# Substitutions in a nanobody against ferrous iron transport protein A

The target is ferrous iron transport protein A from Euryarchaeota: MFPLAFVGEGKRVILKYFAGGHGIFRKLVDMGLNPGSEIFVVRNQMAGPLIISVKGGQIALGRGIAMKIYVEVKE

The starting binder is a 125-residue nanobody (VHH): QVQLVESGGGSVQAGGSLRLSCAASGSTSSIYTMGWFRQAPGKEREGVAALLRSSGFTYYADSVKGRFTVSLDNAKNTVYLQMNSLKPEDTALYYCAASPDDIFDLRTMENADYWGQGTQVTVSA

Predicted starting complex, target first:
Amino acid sequence: MFPLAFVGEGKRVILKYFAGGHGIFRKLVDMGLNPGSEIFVVRNQMAGPLIISVKGGQIALGRGIAMKIYVEVKE
Amino acid sequence: QVQLVESGGGSVQAGGSLRLSCAASGSTSSIYTMGWFRQAPGKEREGVAALLRSSGFTYYADSVKGRFTVSLDNAKNTVYLQMNSLKPEDTALYYCAASPDDIFDLRTMENADYWGQGTQVTVSA
């Protein structure tokens, strides 16, 4: 289990845990990011936000938030 | 506590330009997402433009891309929306929005914790 911020482009992972506050967790849930959700990393460059795909929608994430989202690799 | 006050709305003929301003006051140092939304009568509110303060990343609705520009003046805690080549379809109540969270959905741009009261933009044919 490791931070989403370190997942390379084109990888699929499963959300396991969020280490942030309840307010941001609620926003993640409202956007379709629950424990067990599959995340596809669309963009992860050295600068700028991560772009991820969940259930066909796309989300821009700052790296600080992506460091608090813990995932496992999905085969 | 953050308060947002929009200004710069008004009436203009199609093809014209307007610049909206949104002054933020209060605990503004923790704000990382700022954006503009609009709502026309009988329609749902839609995202227009968003900016992530941490990276300077900007994102626009397809309907305004190339015509509208969002920018931030950090010294004044003020976000701007420059609206060029205005069309009657741009007529709406425009809202400034802000969040302490560095995140948004790319289709809706939704993430706001704070909202202004809105400024009216009317574009006549």

The target site combines a helical patch (I24, K27, L28, M31, I65), strand residues (R43, L50, I51, G57 through L61) and the loop residues Q45, P49 and G62. Numbering runs sequentially along each chain, without an antibody scheme. All structures and binding effects here are inferred by computation, and none is measured.

The starting binder engages mostly through CDR3. Its D102, F104 and L106 make backbone-to-backbone hydrogen bonds with target G62, A60 and Q58, respectively, much like a strand joining a sheet. Binder I103 sits against target M31, I59, L61 and I65, while D101 and D113 form salt bridges with target K27. From CDR2, L52 and F57 rest on target P49. This design is the current lead going into the first trial.

## Trial 1: Y32→F + T33→V + D102→E + F104→V

Introduced into the binder, these substitutions greatly improve predicted affinity, and the variant becomes the current lead.

In CDR3, E102 and V104 keep the backbone bonds to target G62 and A60. The smaller V104 gives up the phenylalanine's packing on target A60, which binder L106 now contacts. Valine favors extended backbones and may suit this stretch. However, CDR1 positions 32 and 33 make no steady contact before or after, and no single substitution can take the credit.

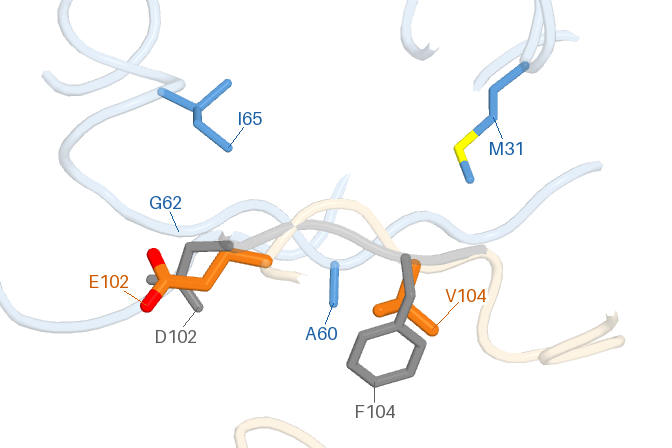
Binder D102→E and F104→V near target M31, A60, G62 and I65, with old side chains gray, new ones orange and target residues blue. In every panel, a dashed line is a polar contact in that particular model; the text counts only contacts that most of the models share.

## Trial 2: L52→H + S55→I + I103→L + R107→H

The predicted consequence for complex formation is a large loss.

In CDR2, H52 stays on target P49, while I55 gains packing on target P49 and I51 and a backbone bond to R43. CDR3 gives up more. Binder I103 touches target L28, M31, L61 and I65, whereas L103 reaches K27, L28 and M31. H107 lacks arginine's hydrogen bond to the target G56 backbone. Those losses may outweigh the CDR2 additions.

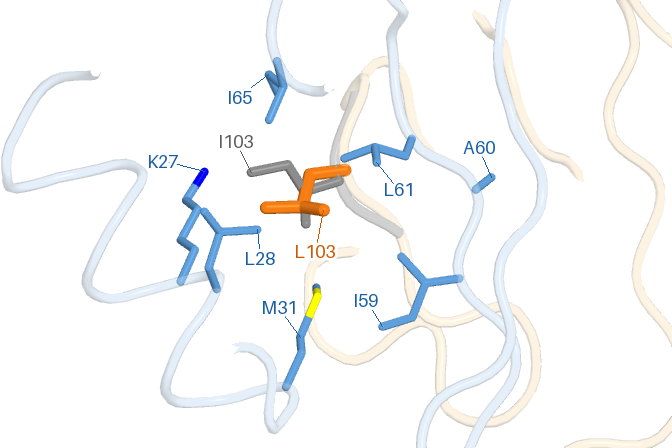
Binder I103→L among target K27, L28, M31, L61 and I65.

## Trial 3: I103→D + V104→M + R107→H

Predicted affinity is far lower than the current lead's.

No reliable bound arrangement emerges, so the new contacts are unknown. Aspartate at 103 would put a charge against hydrophobic target L28, M31, L61 and I65. That is a plausible cause, although the changes at 104 and 107 could contribute.

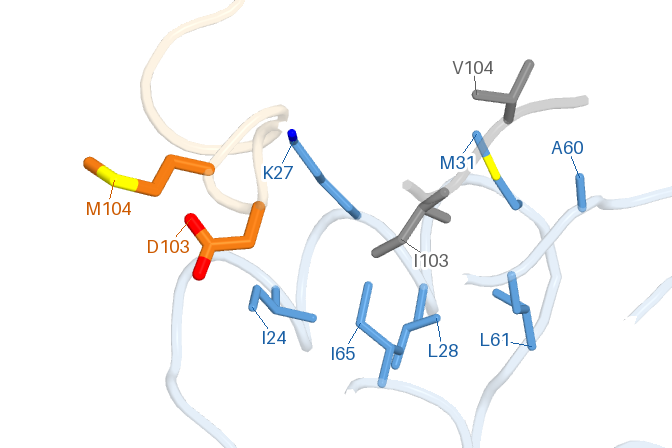
Binder I103→D and V104→M, laid onto the earlier design's pose near target L28, M31, A60, L61 and I65.

## Trial 4: F32→Y + I103→P + L106→V

In the modelled complex, this variant binds much less favorably than the current lead.

P103 retains target L28 and M31 but loses L61 and I65, and neighboring binder E102 loses its backbone bond to target G62. Proline's constrained backbone may distort the pairing. V106 keeps its bond to target Q58 and packs there instead of on A60, which binder Y32 now touches.

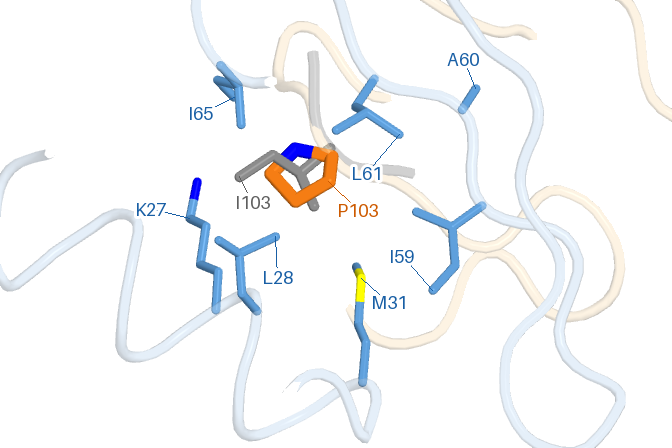
Binder I103→P beside target L28, M31, L61 and I65.

## Trial 5: L52→F + S54→Y + S55→N + F57→Y

These CDR2 substitutions severely compromise predicted affinity.

Binder F52 adds target A60 to its P49 contact. Y57 leaves target R43, hydrogen bonds to Q45 and A47, and lies against Q45, G48 and P49. Y54 and N55 only graze that target loop. The added contacts don't explain the outcome, a reminder that more contacts need not mean a better fit.

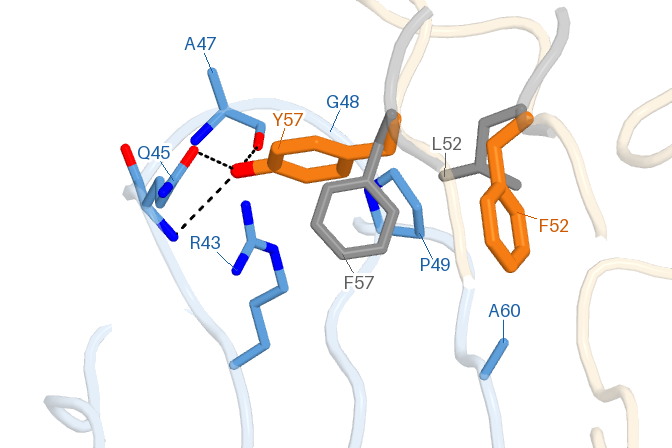
Binder F57→Y and L52→F near target R43, Q45, P49 and A60, with the old binder laid onto the new pose.

## Trial 6: R107→Y

This substitution alone brings a large predicted loss in binding.

Binder R107 hydrogen bonds to the backbone of target G56, while tyrosine merely brushes target Q58. Arginine's long, flexible hydrogen bond donor seems to suit this end of the strand better than a rigid ring. That also casts suspicion on H107 in trials 2 and 3.

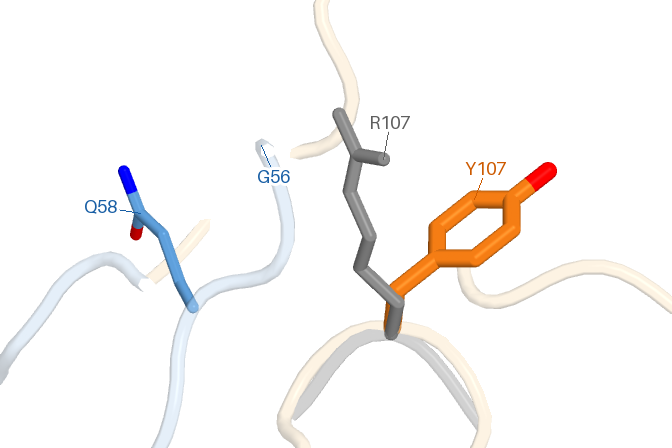
Binder R107→Y next to target G56 and Q58.

## Trial 7: F32→K + E102→D + I103→L + L106→G

Against the current lead, predicted affinity is lower.

The backbone bonds to target G62 and Q58 survive, but packing thins out. L103 misses target L61, G106 has no side chain to cover target A60, and binder F57 leaves target R43. K32 makes no steady contact. Backbone pairing apparently needs hydrophobic support around it.

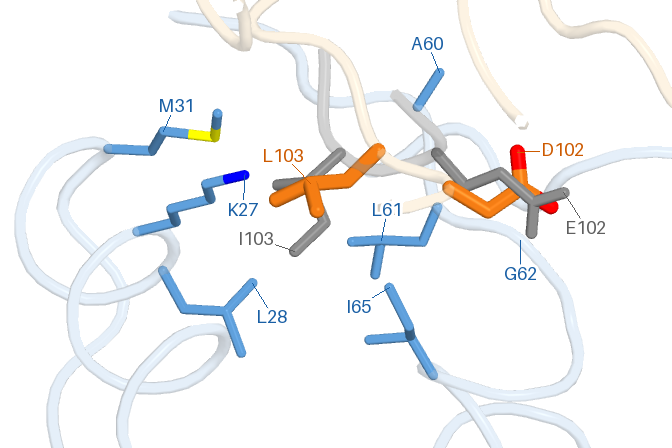
Binder I103→L and E102→D near target L28, M31, L61, G62 and I65.

## Trial 8: F57→H + D105→F + R107→Y

The variant is modelled to bind far less favorably than the current lead.

H57 keeps target R43 and adds I51. F105 settles against target M31, G56 and I59, where aspartate made only glancing contact. Y107, however, has no steady partner. Since R107→Y is very costly alone, this trial says little about the other two substitutions.

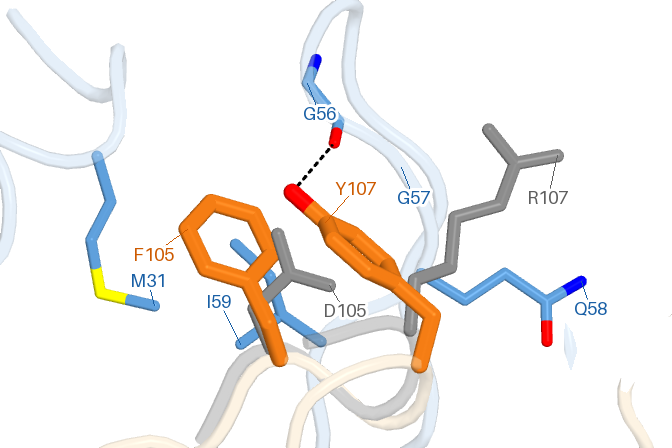
Binder D105→F and R107→Y near target M31, G56, Q58 and I59.

## Trial 9: F32→Y + V104→I + D105→G + L106→Q

Together, these substitutions sharply reduce predicted affinity.

I104 preserves the backbone bond to target A60, but polar Q106 loses both leucine's packing there and the backbone bond to target Q58. G105 hardly engages and may loosen the loop, while Y32 has no steady contact. Binder I103 also loses target L28, and F57 moves from target R43 to A60. A frayed CDR3 pairing is a likely contributor.

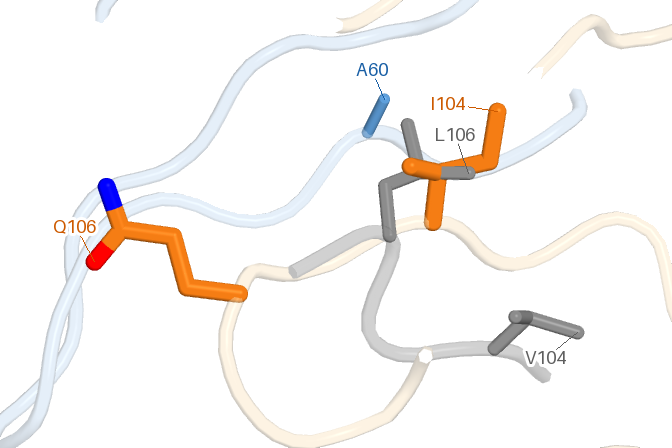
Binder L106→Q and V104→I near target A60, with the old binder laid onto the new pose.

## Trial 10: Y59→R

For complex formation, the prediction is a loss.

Binder Y59 in CDR2 has no steady contact, whereas arginine reaches target A60. Binder L106 then loses both A60 and its backbone bond to target Q58, and I103 loses target L28. Binder R107 and N111 pick up contacts around target M31, evidently without compensating. The arginine appears to compete with CDR3 for the same surface.

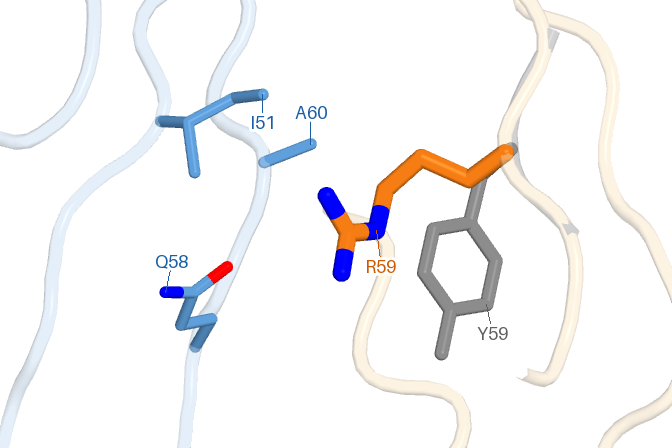
Binder Y59→R near target I51, Q58 and A60, with the old binder laid onto the new pose.

## Trial 11: F57→D

Predicted affinity is higher, so D57 is carried forward in the current lead.

Phenylalanine simply lies against target R43. Aspartate keeps that contact, adds a salt bridge with it and hydrogen bonds to target Q45, which suggests that this polar corner prefers a small acidic partner. Binder F32, Y59 and R107 also gain contacts with target L61, Q58 and G57, respectively, so part of the benefit may be better overall seating.

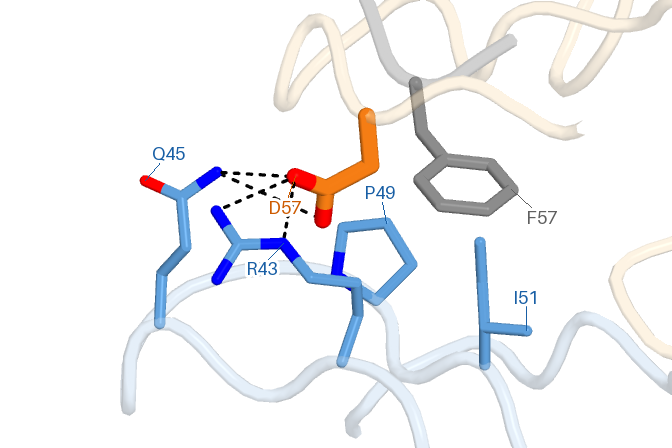
Binder F57→D beside target R43 and Q45.

## Trial 12: L52→V + S54→G + S55→N + L106→I

In the model, this variant binds less favorably than the current lead.

Binder L52 now spans target P49, I51 and A60, but the shorter valine reaches only P49. G54 drops a faint contact, and binder Y59 loses target Q58. N55 adds hydrogen bonds to target Q45 and P49, and I106 retains leucine's contacts while also packing on target Q58. Reduced coverage at 52 is a reasonable suspect.

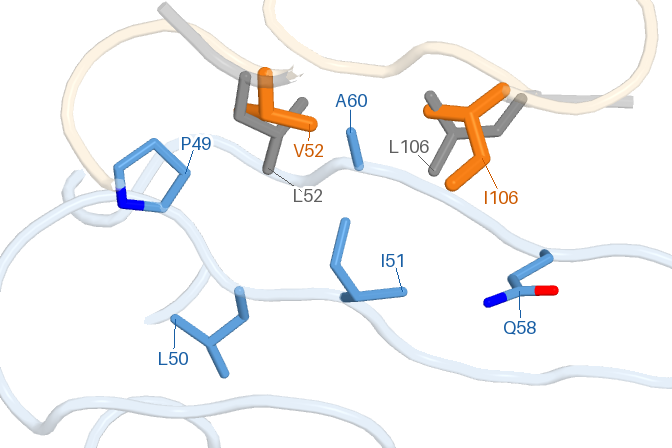
Binder L106→I and L52→V near target P49, I51, Q58 and A60.

## Trial 13: L52→I + D57→G + D105→L

Introducing this set weakens predicted affinity.

I52 covers the same target residues as leucine, and L105 trades target I59 for G57. Glycine at binder position 57 loses both the salt bridge to target R43 and the hydrogen bond to Q45, although binder S55 picks up a backbone bond to R43. Removing the aspartate probably matters, in line with trial 11.

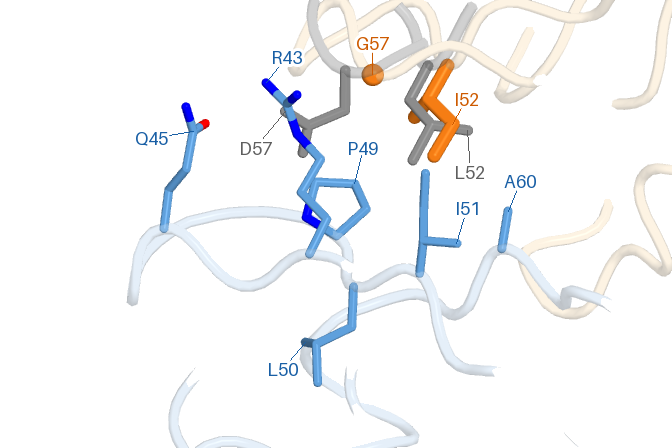
Binder L52→I and D57→G near target R43, Q45, P49, I51 and A60.

## Trial 14: F32→Q + E102→A + V104→L + R107→K

The computed effect on binding is a large loss.

The model cannot place this variant with confidence. In the current lead, binder F32 covers target P49, A60, L61 and G62, a largely nonpolar surface that glutamine may suit poorly. The other substitutions alter CDR3 residues facing target G62, A60 and G57, so the cause stays unresolved.

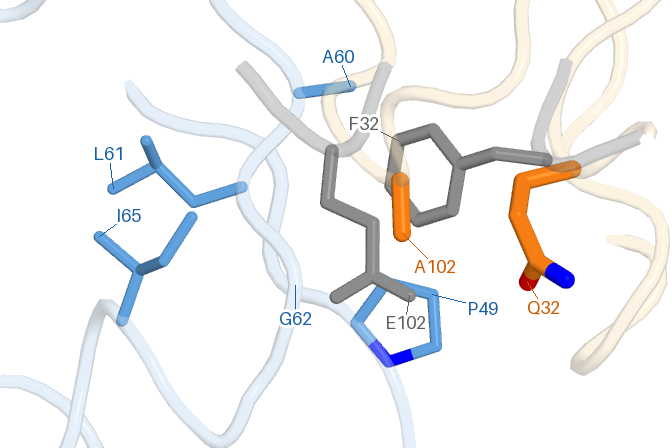
Binder F32→Q and E102→A, laid onto the earlier design's pose near target P49, A60, L61 and G62.

## Trial 15: R53→S + N111→D + A112→Y

Predicted affinity is higher, and this variant takes over as the current lead.

The contacts don't explain the gain. Binder positions 53 (CDR2) and 112 (CDR3) have no steady target contact before or after, 111 still only skims target M31, and R107 loses its packing on target G57. A more negative binder might suit a site containing K27 and R43, or the loops might be better organized, but both ideas are conjecture.

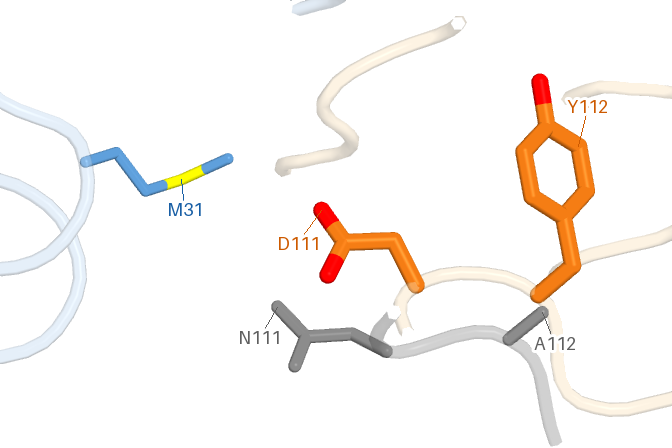
Binder N111→D and A112→Y near target M31.

## Trial 16: D105→N

This variant is modelled to bind about as favorably as the current lead, which keeps D105.

Both side chains lightly touch target M31, G57, Q58 and I59, so the charge at 105 seems dispensable. Binder D57 also loses its salt bridge to target R43 in this model, which cautions against crediting that one interaction with all of aspartate's benefit at 57.

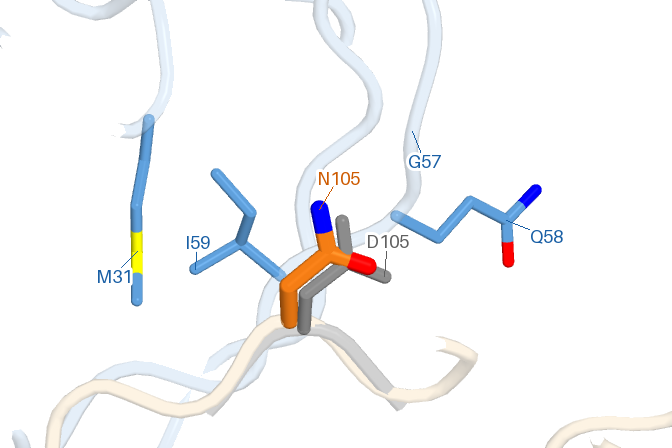
Binder D105→N near target M31, G57, Q58 and I59.

## Trial 17: F32→D + Y59→K + E102→D

These substitutions leave predicted affinity badly compromised.

There is no dependable model of the complex. D32 would replace the ring covering target P49, A60, L61 and G62 with a charge, and K59 removes the tyrosine resting on target Q58. Either could hurt. D102 keeps the bond to target G62 in earlier models, but its role here is unknown.

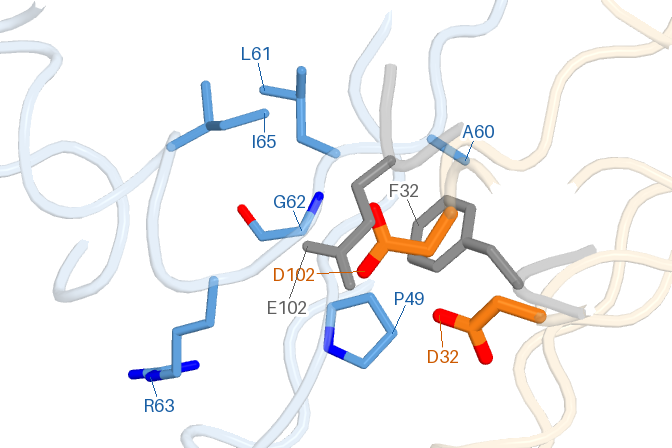
Binder E102→D and F32→D, laid onto the earlier design's pose near target P49, A60, L61 and G62.

## Trial 18: V33→T + D57→F + E102→D + D105→L

The prediction for complex formation is a heavy loss.

The variant finds no convincing position on the target. Three substitutions restore starting residues, including a phenylalanine that cannot reproduce D57's polar interactions with target R43 and Q45. Binder V33 has no steady target contact, so any effect there would probably be indirect.

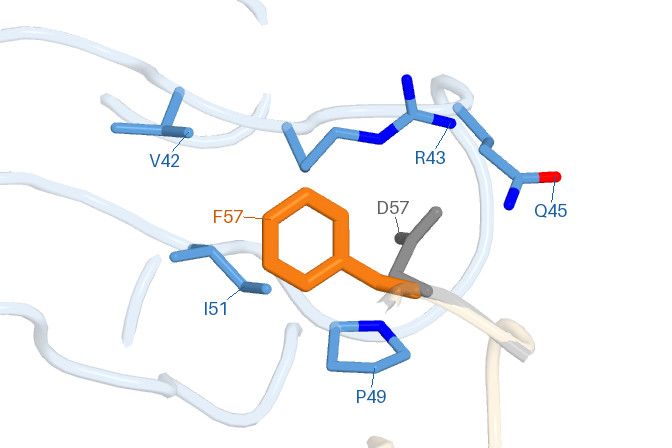
Binder D57→F, laid onto the earlier design's pose near target R43, Q45, P49 and I51.

## Trial 19: D57→F + E102→D + D105→L

Predicted affinity is far below the current lead's.

F57 lies against target R43 and I51 without the salt bridge or hydrogen bond, and binder S55 loses its backbone bond to target Q45. D102 keeps its bond to target G62, while L105 contacts target G57 and I59. The lost polar interactions are a likely factor. Only V33 distinguishes this variant from trial 18, so valine may help define the pose, but T33 isn't needed for the large drop.

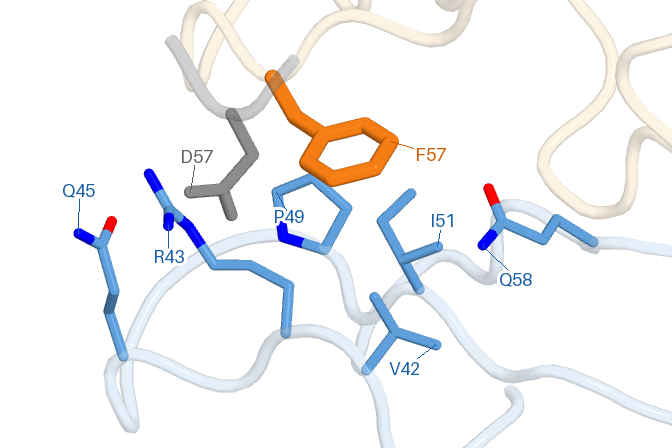
Binder D57→F beside target R43, Q45 and I51.

## The final design

The best design overall comes from trial 15 and carries Y32→F + T33→V + R53→S + F57→D + D102→E + F104→V + N111→D + A112→Y. It is predicted to bind far better than the start, with a confidently modelled interface.

Its sequence is: QVQLVESGGGSVQAGGSLRLSCAASGSTSSIFVMGWFRQAPGKEREGVAALLSSSGDTYYADSVKGRFTVSLDNAKNTVYLQMNSLKPEDTALYYCAASPDEIVDLRTMEDYDYWGQGTQVTVSA

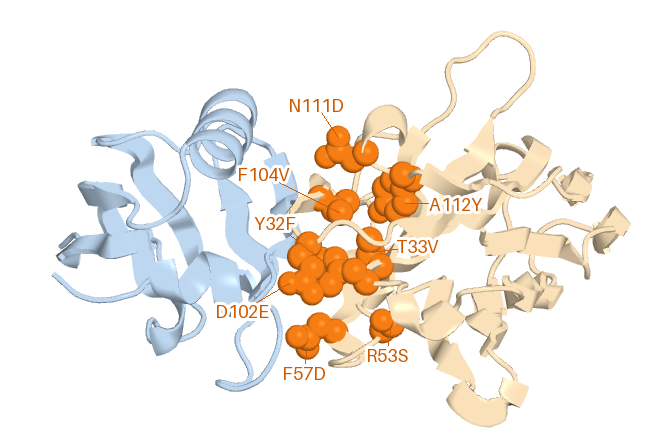
The final complex, with the target pale blue, the binder pale orange and side chains that differ from the start as orange spheres.

## What this target wants from a binder

The predictions favor an extended CDR3 whose residues 102, 104 and 106 pair by backbone with target G62, A60 and Q58. Within it, I103 fills the patch around target L28, M31, L61 and I65, L106 covers target I51 and A60, and acidic D101 meets target K27. Alongside, hydrophobic F32 and L52 cover the surface around target P49 and A60, and Y59 rests on target Q58. Several of these preferences are tentative, because 32, 52 and 102 through 104 change only in combinations, as does 106, and 101 is never varied.

Single substitutions give firmer guidance. The predictions prefer aspartate to phenylalanine at binder position 57, facing target R43 and Q45, and accept aspartate or asparagine at 105. They disfavor arginine at 59 and tyrosine at 107, though R107 has no steady contact in the final model. With less certainty, they argue against charge or proline at 103, polar or charged residues at 32, and glycine or glutamine at 106. Above all, they disfavor new contacts that come at the expense of the CDR3 pairing and its hydrophobic packing.